Student: The target is an acetyltransferase from Eubacteriales, a ribosomal protein N-acetylase: MKHLGTKRVETERLILRRFTIDDADAMFRNWANDPEVTKYLTWPAHPSVEVSRMVLESWVSQYDDNAVYQWAIVPRDIGEPVGSIGAVHGRDEIAMVHIGYCIGKKWWQQGITSEALAALIRFFFEEAGMNRVESRHDPHNPNSGRVMKKCGMKYEGTMRQADINNQGICDFSEYGILAEDYFGGKQAEK

The starting design is a 63-residue minibinder: MDQKRLAVFLEYLVAALESMSGFDPDSRDDLRRIVEIHHDEVPVFGPEDEDEVVEAFQEEANQ

Computed backbone of the complex, before any changes:
Amino acid sequence: MKHLGTKRVETERLILRRFTIDDADAMFRNWANDPEVTKYLTWPAHPSVEVSRMVLESWVSQYDDNAVYQWAIVPRDIGEPVGSIGAVHGRDEIAMVHIGYCIGKKWWQQGITSEALAALIRFFFEEAGMNRVESRHDPHNPNSGRVMKKCGMKYEGTMRQADINNQGICDFSEYGILAEDYFGGKQAEK
Amino acid sequence: MDQKRLAVFLEYLVAALESMSGFDPDSRDDLRRIVEIHHDEVPVFGPEDEDEVVEAFQEEANQ
Repeated sequence: MKHLGTKRVETERLILRRFTIDDADAMFRNWANDPEVTKYLTWPAHPSVEVSRMVLESWVSQYDDNAVYQWAIVPRDIGEPVGSIGAVHGRDEIAMVHIGYCIGKKWWQQGITSEALAALIRFFFEEAGMNRVESRHDPHNPNSGRVMKKCGMKYEGTMRQADINNQGICDFSEYGILAEDYFGGKQAEK
Repeated sequence: MDQKRLAVFLEYLVAALESMSGFDPDSRDDLRRIVEIHHDEVPVFGPEDEDEVVEAFQEEANQ
């Protein structure tokens, strides 16, 4: 396993790229000011674009660390960020990354998040050499789990009252995919 | 600490206090938890500045 940082990743419809400070207006307008987007997250809807700019200043300052994975989700036909996806944390001793994501409500249920997640699963296994990619969600937000399942992640259990989000103490449902699952699936196709 | 950045961060922390359940705006310990949670995600000050930030947040939250 080798950390590669937030390298540009492209899909059919998407560019996954580093944020810039100039993305603050798009971030604020397209998802970060919307409390429906942040309902099950751990951070509040941004009350102003200046908050979005402050957040991006912090994120942009971290990109020289190759263990930082923080992408803007940019649909090609829109040309600006509509969400974010990246590693919330990781554990190098087991070659693991934990992915989080969010996308503006206007772009929900269009397969955009699934396309981004699938591309990062490929990147983390094929390029960074990770062994495990995981994510989790509040069970009251089932759409997040459906994205993970669609990308080939396996449901691993629900932990009761083991997390906290904007709704308070909550359950979380854990999904994971191992390198052997990813590469074993590719072997079966040959 | 940049006073403009502090003012923006306090705006963010007040929004966090209003959106999260189970925190008491009169509890300094609860306000410190909110500061720590959000600083861990968006580090905007050094650890030596935390008490000053918590005091400013407490003043802002009780206006």

Where do they meet?

Tutor: The binder's first helix lies against a target loop bearing Pro44 and Pro47 and a target helix bearing Val51 and Met54, a largely nonpolar surface. A binder loop reaches a second target loop around Gln167. All structures and changes in binding here are computed, not measured.

Student: What does Ser19Gln do in the binder's first helix?

Tutor: The modelled interaction gets much stronger. Serine only grazes the target, whereas glutamine packs against target Pro44 and Ala45 and hydrogen-bonds to the latter's backbone. Its extra length probably brings the amide within reach. This becomes the best design so far.

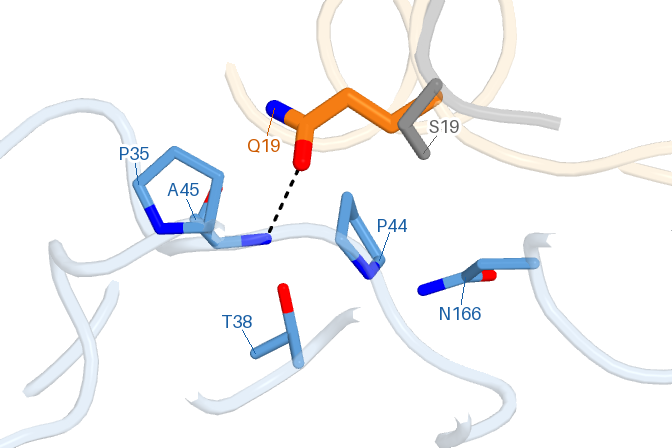
Ser19Gln near target Pro44 and Ala45, with the old side chain gray, the new one orange and target residues blue. Dashes in these pictures mark polar contacts in a single prediction; the text counts only contacts that most of the models share.

Student: And adding Ser21Lys, Glu50Leu and Ala61Val?

Tutor: That variant is a better predicted binder, so all three stay. In the binder's loop, serine hydrogen-bonds to the backbone of target Asn165, Asn166 and Gly168; lysine pairs backbones with Asn166 and both packs against and hydrogen-bonds to Gln167. The other mutations, in the third helix, make no lasting target contact, but the credit cannot be divided.

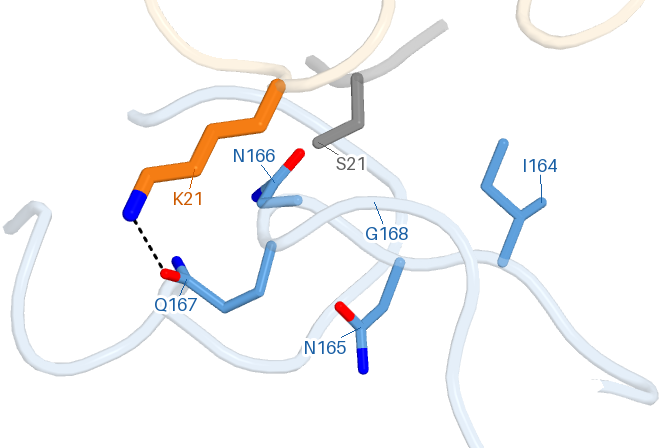
Ser21Lys beside target Asn166, Gln167 and Gly168.

Student: What about Ala15Arg with Lys21Ser?

Tutor: It is far inferior by the score. On the first helix, arginine keeps alanine's contacts with target Pro44 and Pro47 and adds a hydrogen bond to Ala45's backbone, but binder Gln19 stops packing there. Serine also gives up lysine's hydrogen bonds, so either mutation could be responsible.

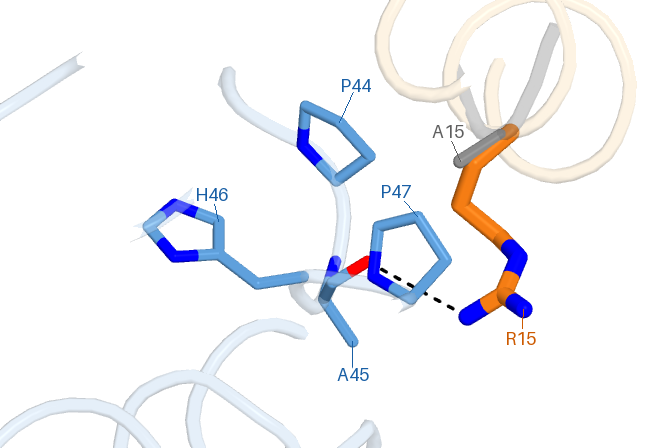
Ala15Arg with target Pro44, Ala45 and Pro47.

Student: How do Tyr12Val and Gln19Ile fare?

Tutor: The variant is expected to be a much weaker binder. It has no reliable placement, so its contacts are unknown. Plausibly, valine cannot span target Pro44, His46, Val51 and Met54 as tyrosine does, and isoleucine cannot replace glutamine's hydrogen bond.

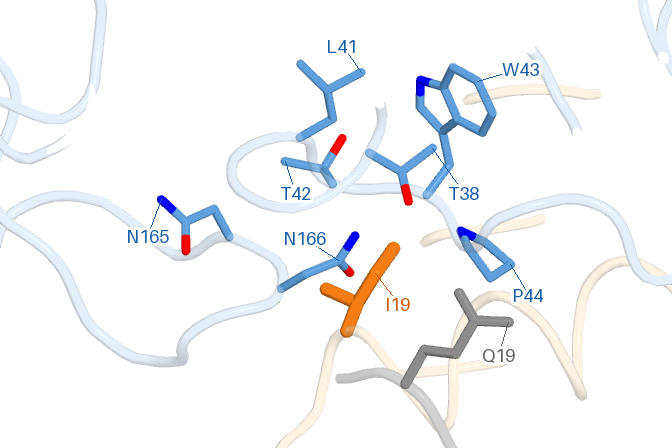
Gln19Ile, laid onto the earlier design's pose, near target Trp43, Pro44 and Asn166.

Student: And the loop mutations Met20Gln, Lys21Asn and Val44Phe?

Tutor: Predicted binding is about unchanged, and they are not kept. Glutamine trades methionine's packing against target Asn166 for hydrogen bonds to it and to Thr42's backbone, while asparagine preserves lysine's backbone pairing. Phenylalanine touches target Val55 as well as Met54, but binder Phe9 and Tyr12 lose Met54. Gains and losses may cancel.

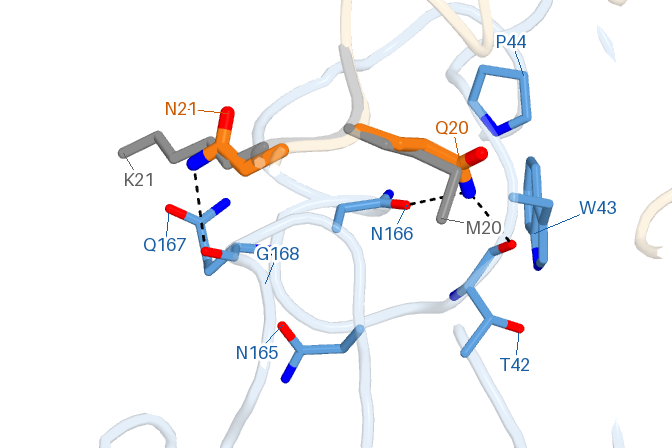
Lys21Asn and Met20Gln with target Thr42, Asn166 and Gln167.

Student: What happens with Ala15Val, Lys21Leu and Pro43Asn?

Tutor: This variant underperforms badly in silico. Valine still meets target Pro44 and Pro47, but binder Gln19 again loses its packing against target Ala45, perhaps through crowding. Leucine touches target Gln167 without lysine's hydrogen bonds, and asparagine, like proline, only brushes target Ser58.

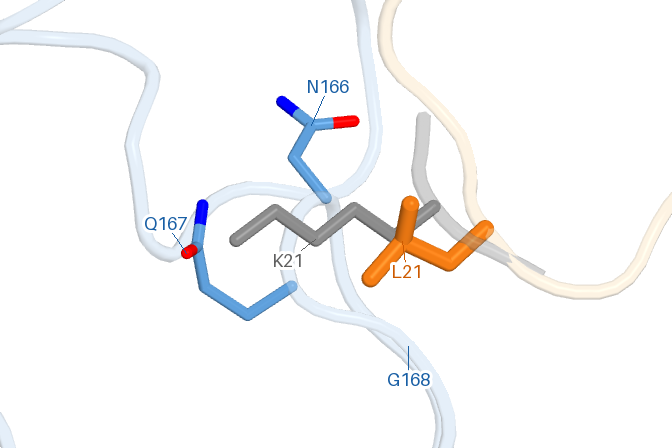
Lys21Leu beside target Asn166, Gln167 and Gly168.

Student: What about Ala15Tyr alone?

Tutor: It is a far poorer predicted binder. Alanine fits against target Pro44 and Pro47, while the tyrosine variant cannot be placed with confidence. The likely reason is too little room for a ring.

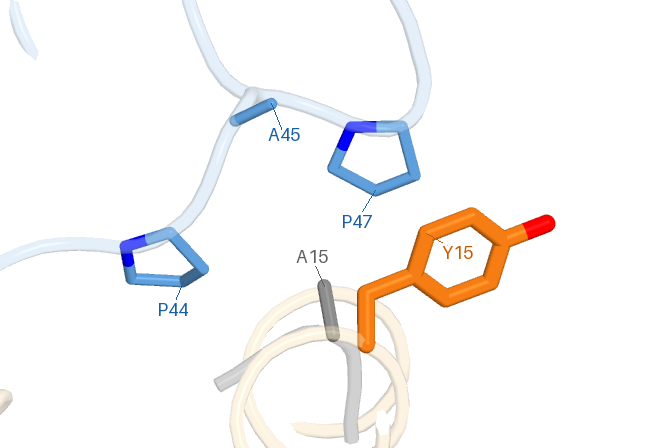
Ala15Tyr with target Pro44, Ala45 and Pro47.

Student: And Gln19Trp with Pro43Leu?

Tutor: The modelled interaction gets much weaker. Tryptophan rests against target Pro35 and Pro44 but loses glutamine's hold on Ala45, suggesting that bulk cannot replace that hydrogen bond. Leucine, like proline, hardly reaches the target, though it could alter the binder's loop.

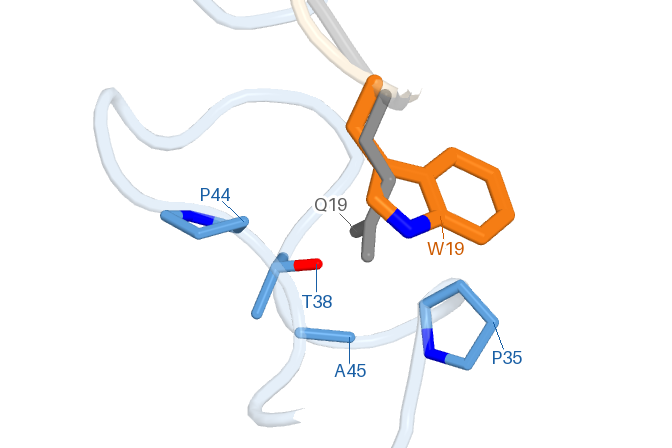
Gln19Trp among target Pro35, Thr38, Pro44 and Ala45.

Student: How does Met20Tyr compare?

Tutor: It is inferior by the score. Methionine lies against target Asn166, whereas tyrosine finds no stable partner. The disturbance seems to spread: binder Gln19 switches from target Ala45 to Asn166, and binder Lys21 loses its backbone hydrogen bond.

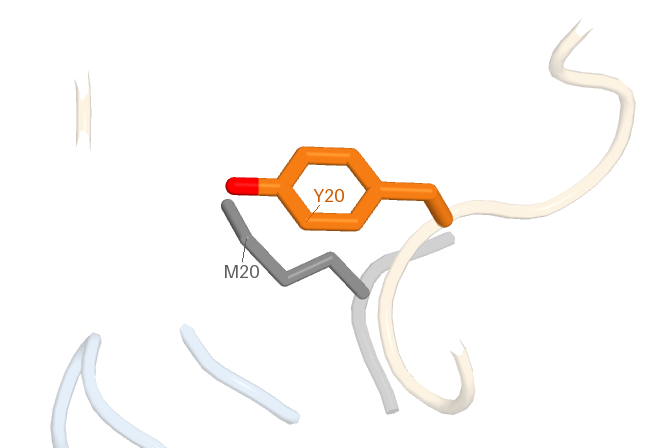
Met20Tyr, with the old binder laid onto the new pose and no target residue close enough to draw.

Student: What does Ala16Trp do?

Tutor: It makes a much poorer predicted binder. From the first helix, tryptophan keeps alanine's contact with target Pro44 and adds Trp43, while binder Lys21 loses its hydrogen bond to target Gln167. Those contacts hardly explain so large a drop; crowding might.

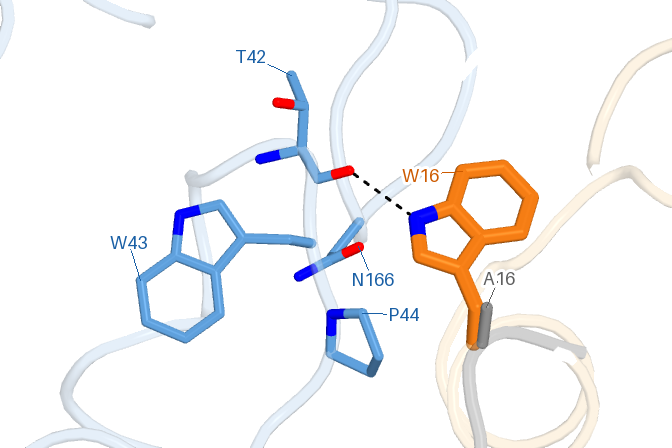
Ala16Trp near target Trp43, Pro44 and Asn166.

Student: And Arg5Leu with His38Gln?

Tutor: This variant outperforms the best design so far in silico and replaces it. Arginine only skims target Met54, while leucine packs against it, a natural nonpolar match. On the second helix, glutamine keeps histidine's contact with target Trp43 and adds a hydrogen bond to Thr42's backbone. Either or both may help.

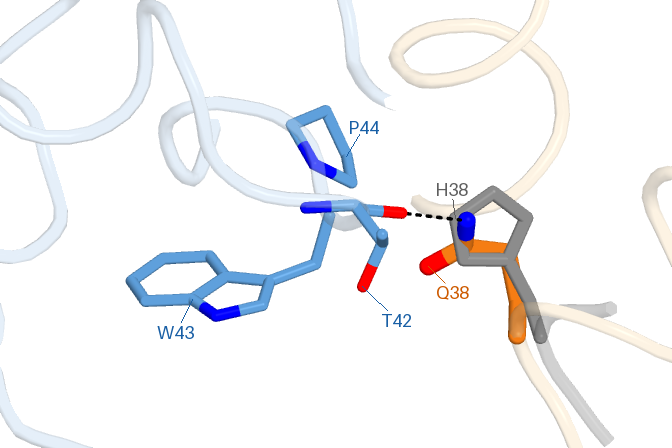
His38Gln beside target Thr42, Trp43 and Pro44.

Student: What about Ala15Glu?

Tutor: The variant is expected to be a weaker binder. Glutamate touches the same target prolines as alanine, so the contacts offer no explanation. A larger, charged group probably sits poorly against those nonpolar rings.

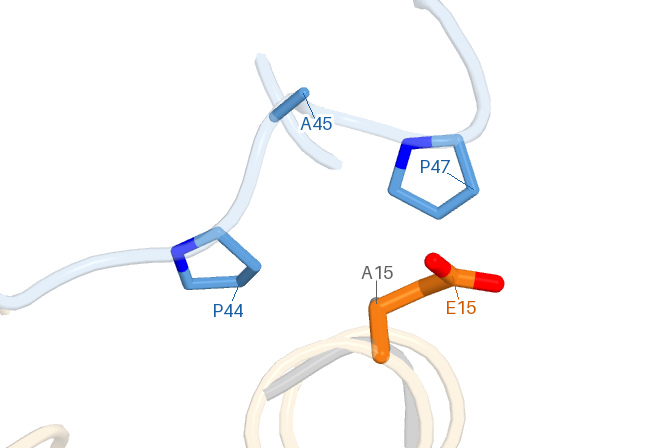
Ala15Glu with target Pro44, Ala45 and Pro47.

Student: And Tyr12Leu?

Tutor: It is roughly level by the score, and tyrosine stays. Leucine loses target His46 but still covers Pro44, Val51 and Met54, suggesting that this first-helix position needs nonpolar bulk more than an aromatic ring.

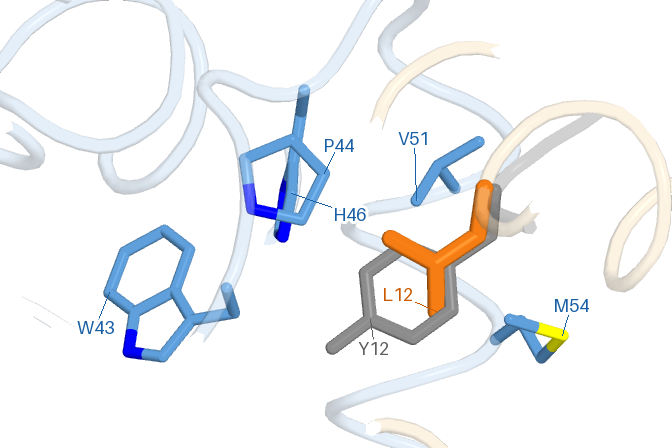
Tyr12Leu among target Pro44, His46, Val51 and Met54.

Student: How about Glu11Leu, Ala15Val and Gln38Ile?

Tutor: Together they underperform by a wide margin in silico. No dependable pose emerges. Leucine cannot make glutamate's hydrogen bond to target Ser48, isoleucine cannot make glutamine's to target Thr42, and valine may crowd the target prolines. Their separate effects are unknown.

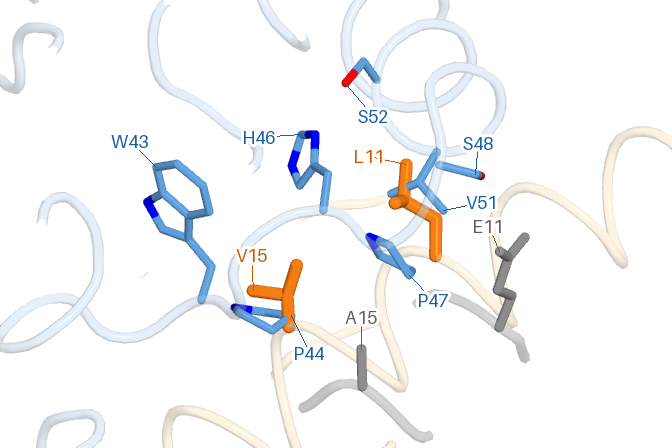
Glu11Leu and Ala15Val, laid onto the earlier design's pose, near target Pro44, Pro47, Ser48 and Val51.

Student: What happens with Leu5Met, Gln38Ser and Pro43Ser?

Tutor: The modelled interaction gets weaker. Methionine still meets target Met54, and binder Ser43 keeps proline's backbone hydrogen bond to target Ser58. Binder Ser38, however, seems too short to reach target Thr42 and Trp43, making it the likeliest cause, though it is not isolated.

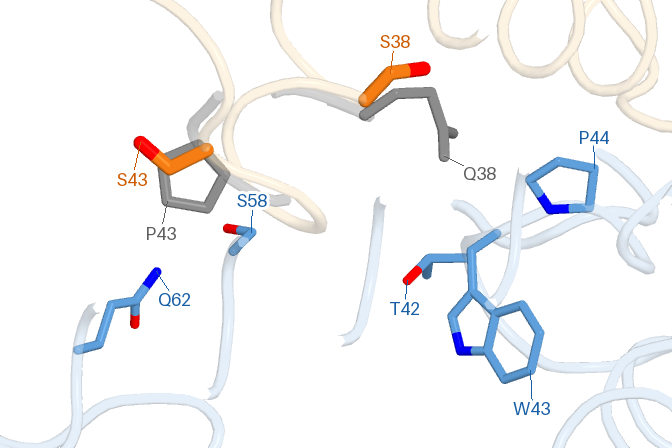
Pro43Ser and Gln38Ser with target Thr42, Trp43 and Ser58.

Student: And Leu5Arg, Met20Gln and Lys21Ala?

Tutor: That is a poorer predicted binder. Arginine exchanges packing against target Met54 for a salt bridge with Glu57, and glutamine adds hydrogen bonds to target Thr42 and Asn166. Alanine keeps the backbone pairing but loses lysine's hydrogen bond to target Gln167. The new polar contacts compete with water and may not repay the losses.

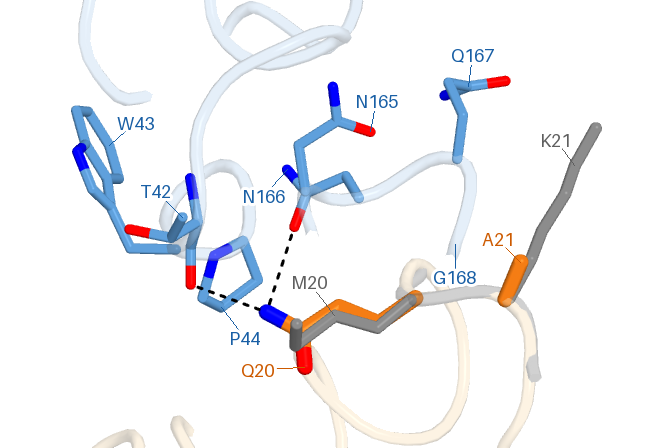
Met20Gln and Lys21Ala near target Thr42, Asn166 and Gln167.

Student: Which design is best overall?

Tutor: The one carrying Arg5Leu, Ser19Gln, Ser21Lys, His38Gln, Glu50Leu and Ala61Val. Its interface is confidently modelled, and it is expected to be a much stronger binder than the start. Its sequence is: MDQKLLAVFLEYLVAALEQMKGFDPDSRDDLRRIVEIQHDEVPVFGPEDLDEVVEAFQEEVNQ

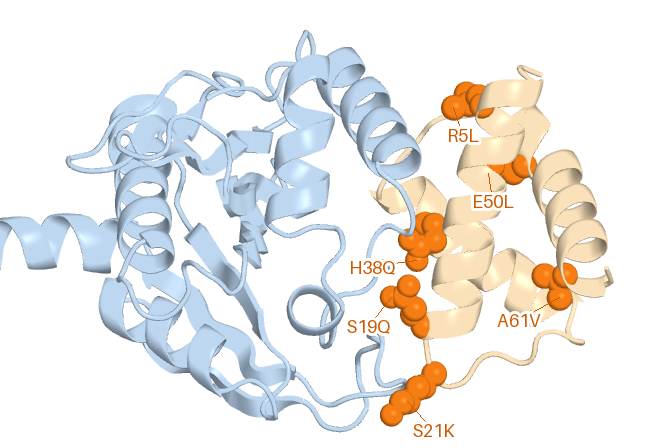
The final complex, with the target pale blue, the binder pale orange and side chains that differ from the start as orange spheres.

Student: So what does this target want from a binder?

Tutor: The predictions favor a first helix that covers target Val51 and Met54 with nonpolar side chains: binder Leu5, Val8, Phe9, and tyrosine or leucine at 12. Against the target's proline-bearing loop, they favor small alanines at 15 and 16.

Around that core, they favor polar side chains long enough to reach the target's backbone, most clearly binder Gln19 and probably Gln38. Binder Glu11 hydrogen-bonds to target Ser48, and binder Met20 and Lys21 hold target Asn166 and Gln167. They disfavor anything tried beyond alanine at 15, tryptophan at 16, tyrosine at 20, and combinations that swap the hydrogen-bonding side chains at 11, 19, 21 or 38 for nonpolar ones.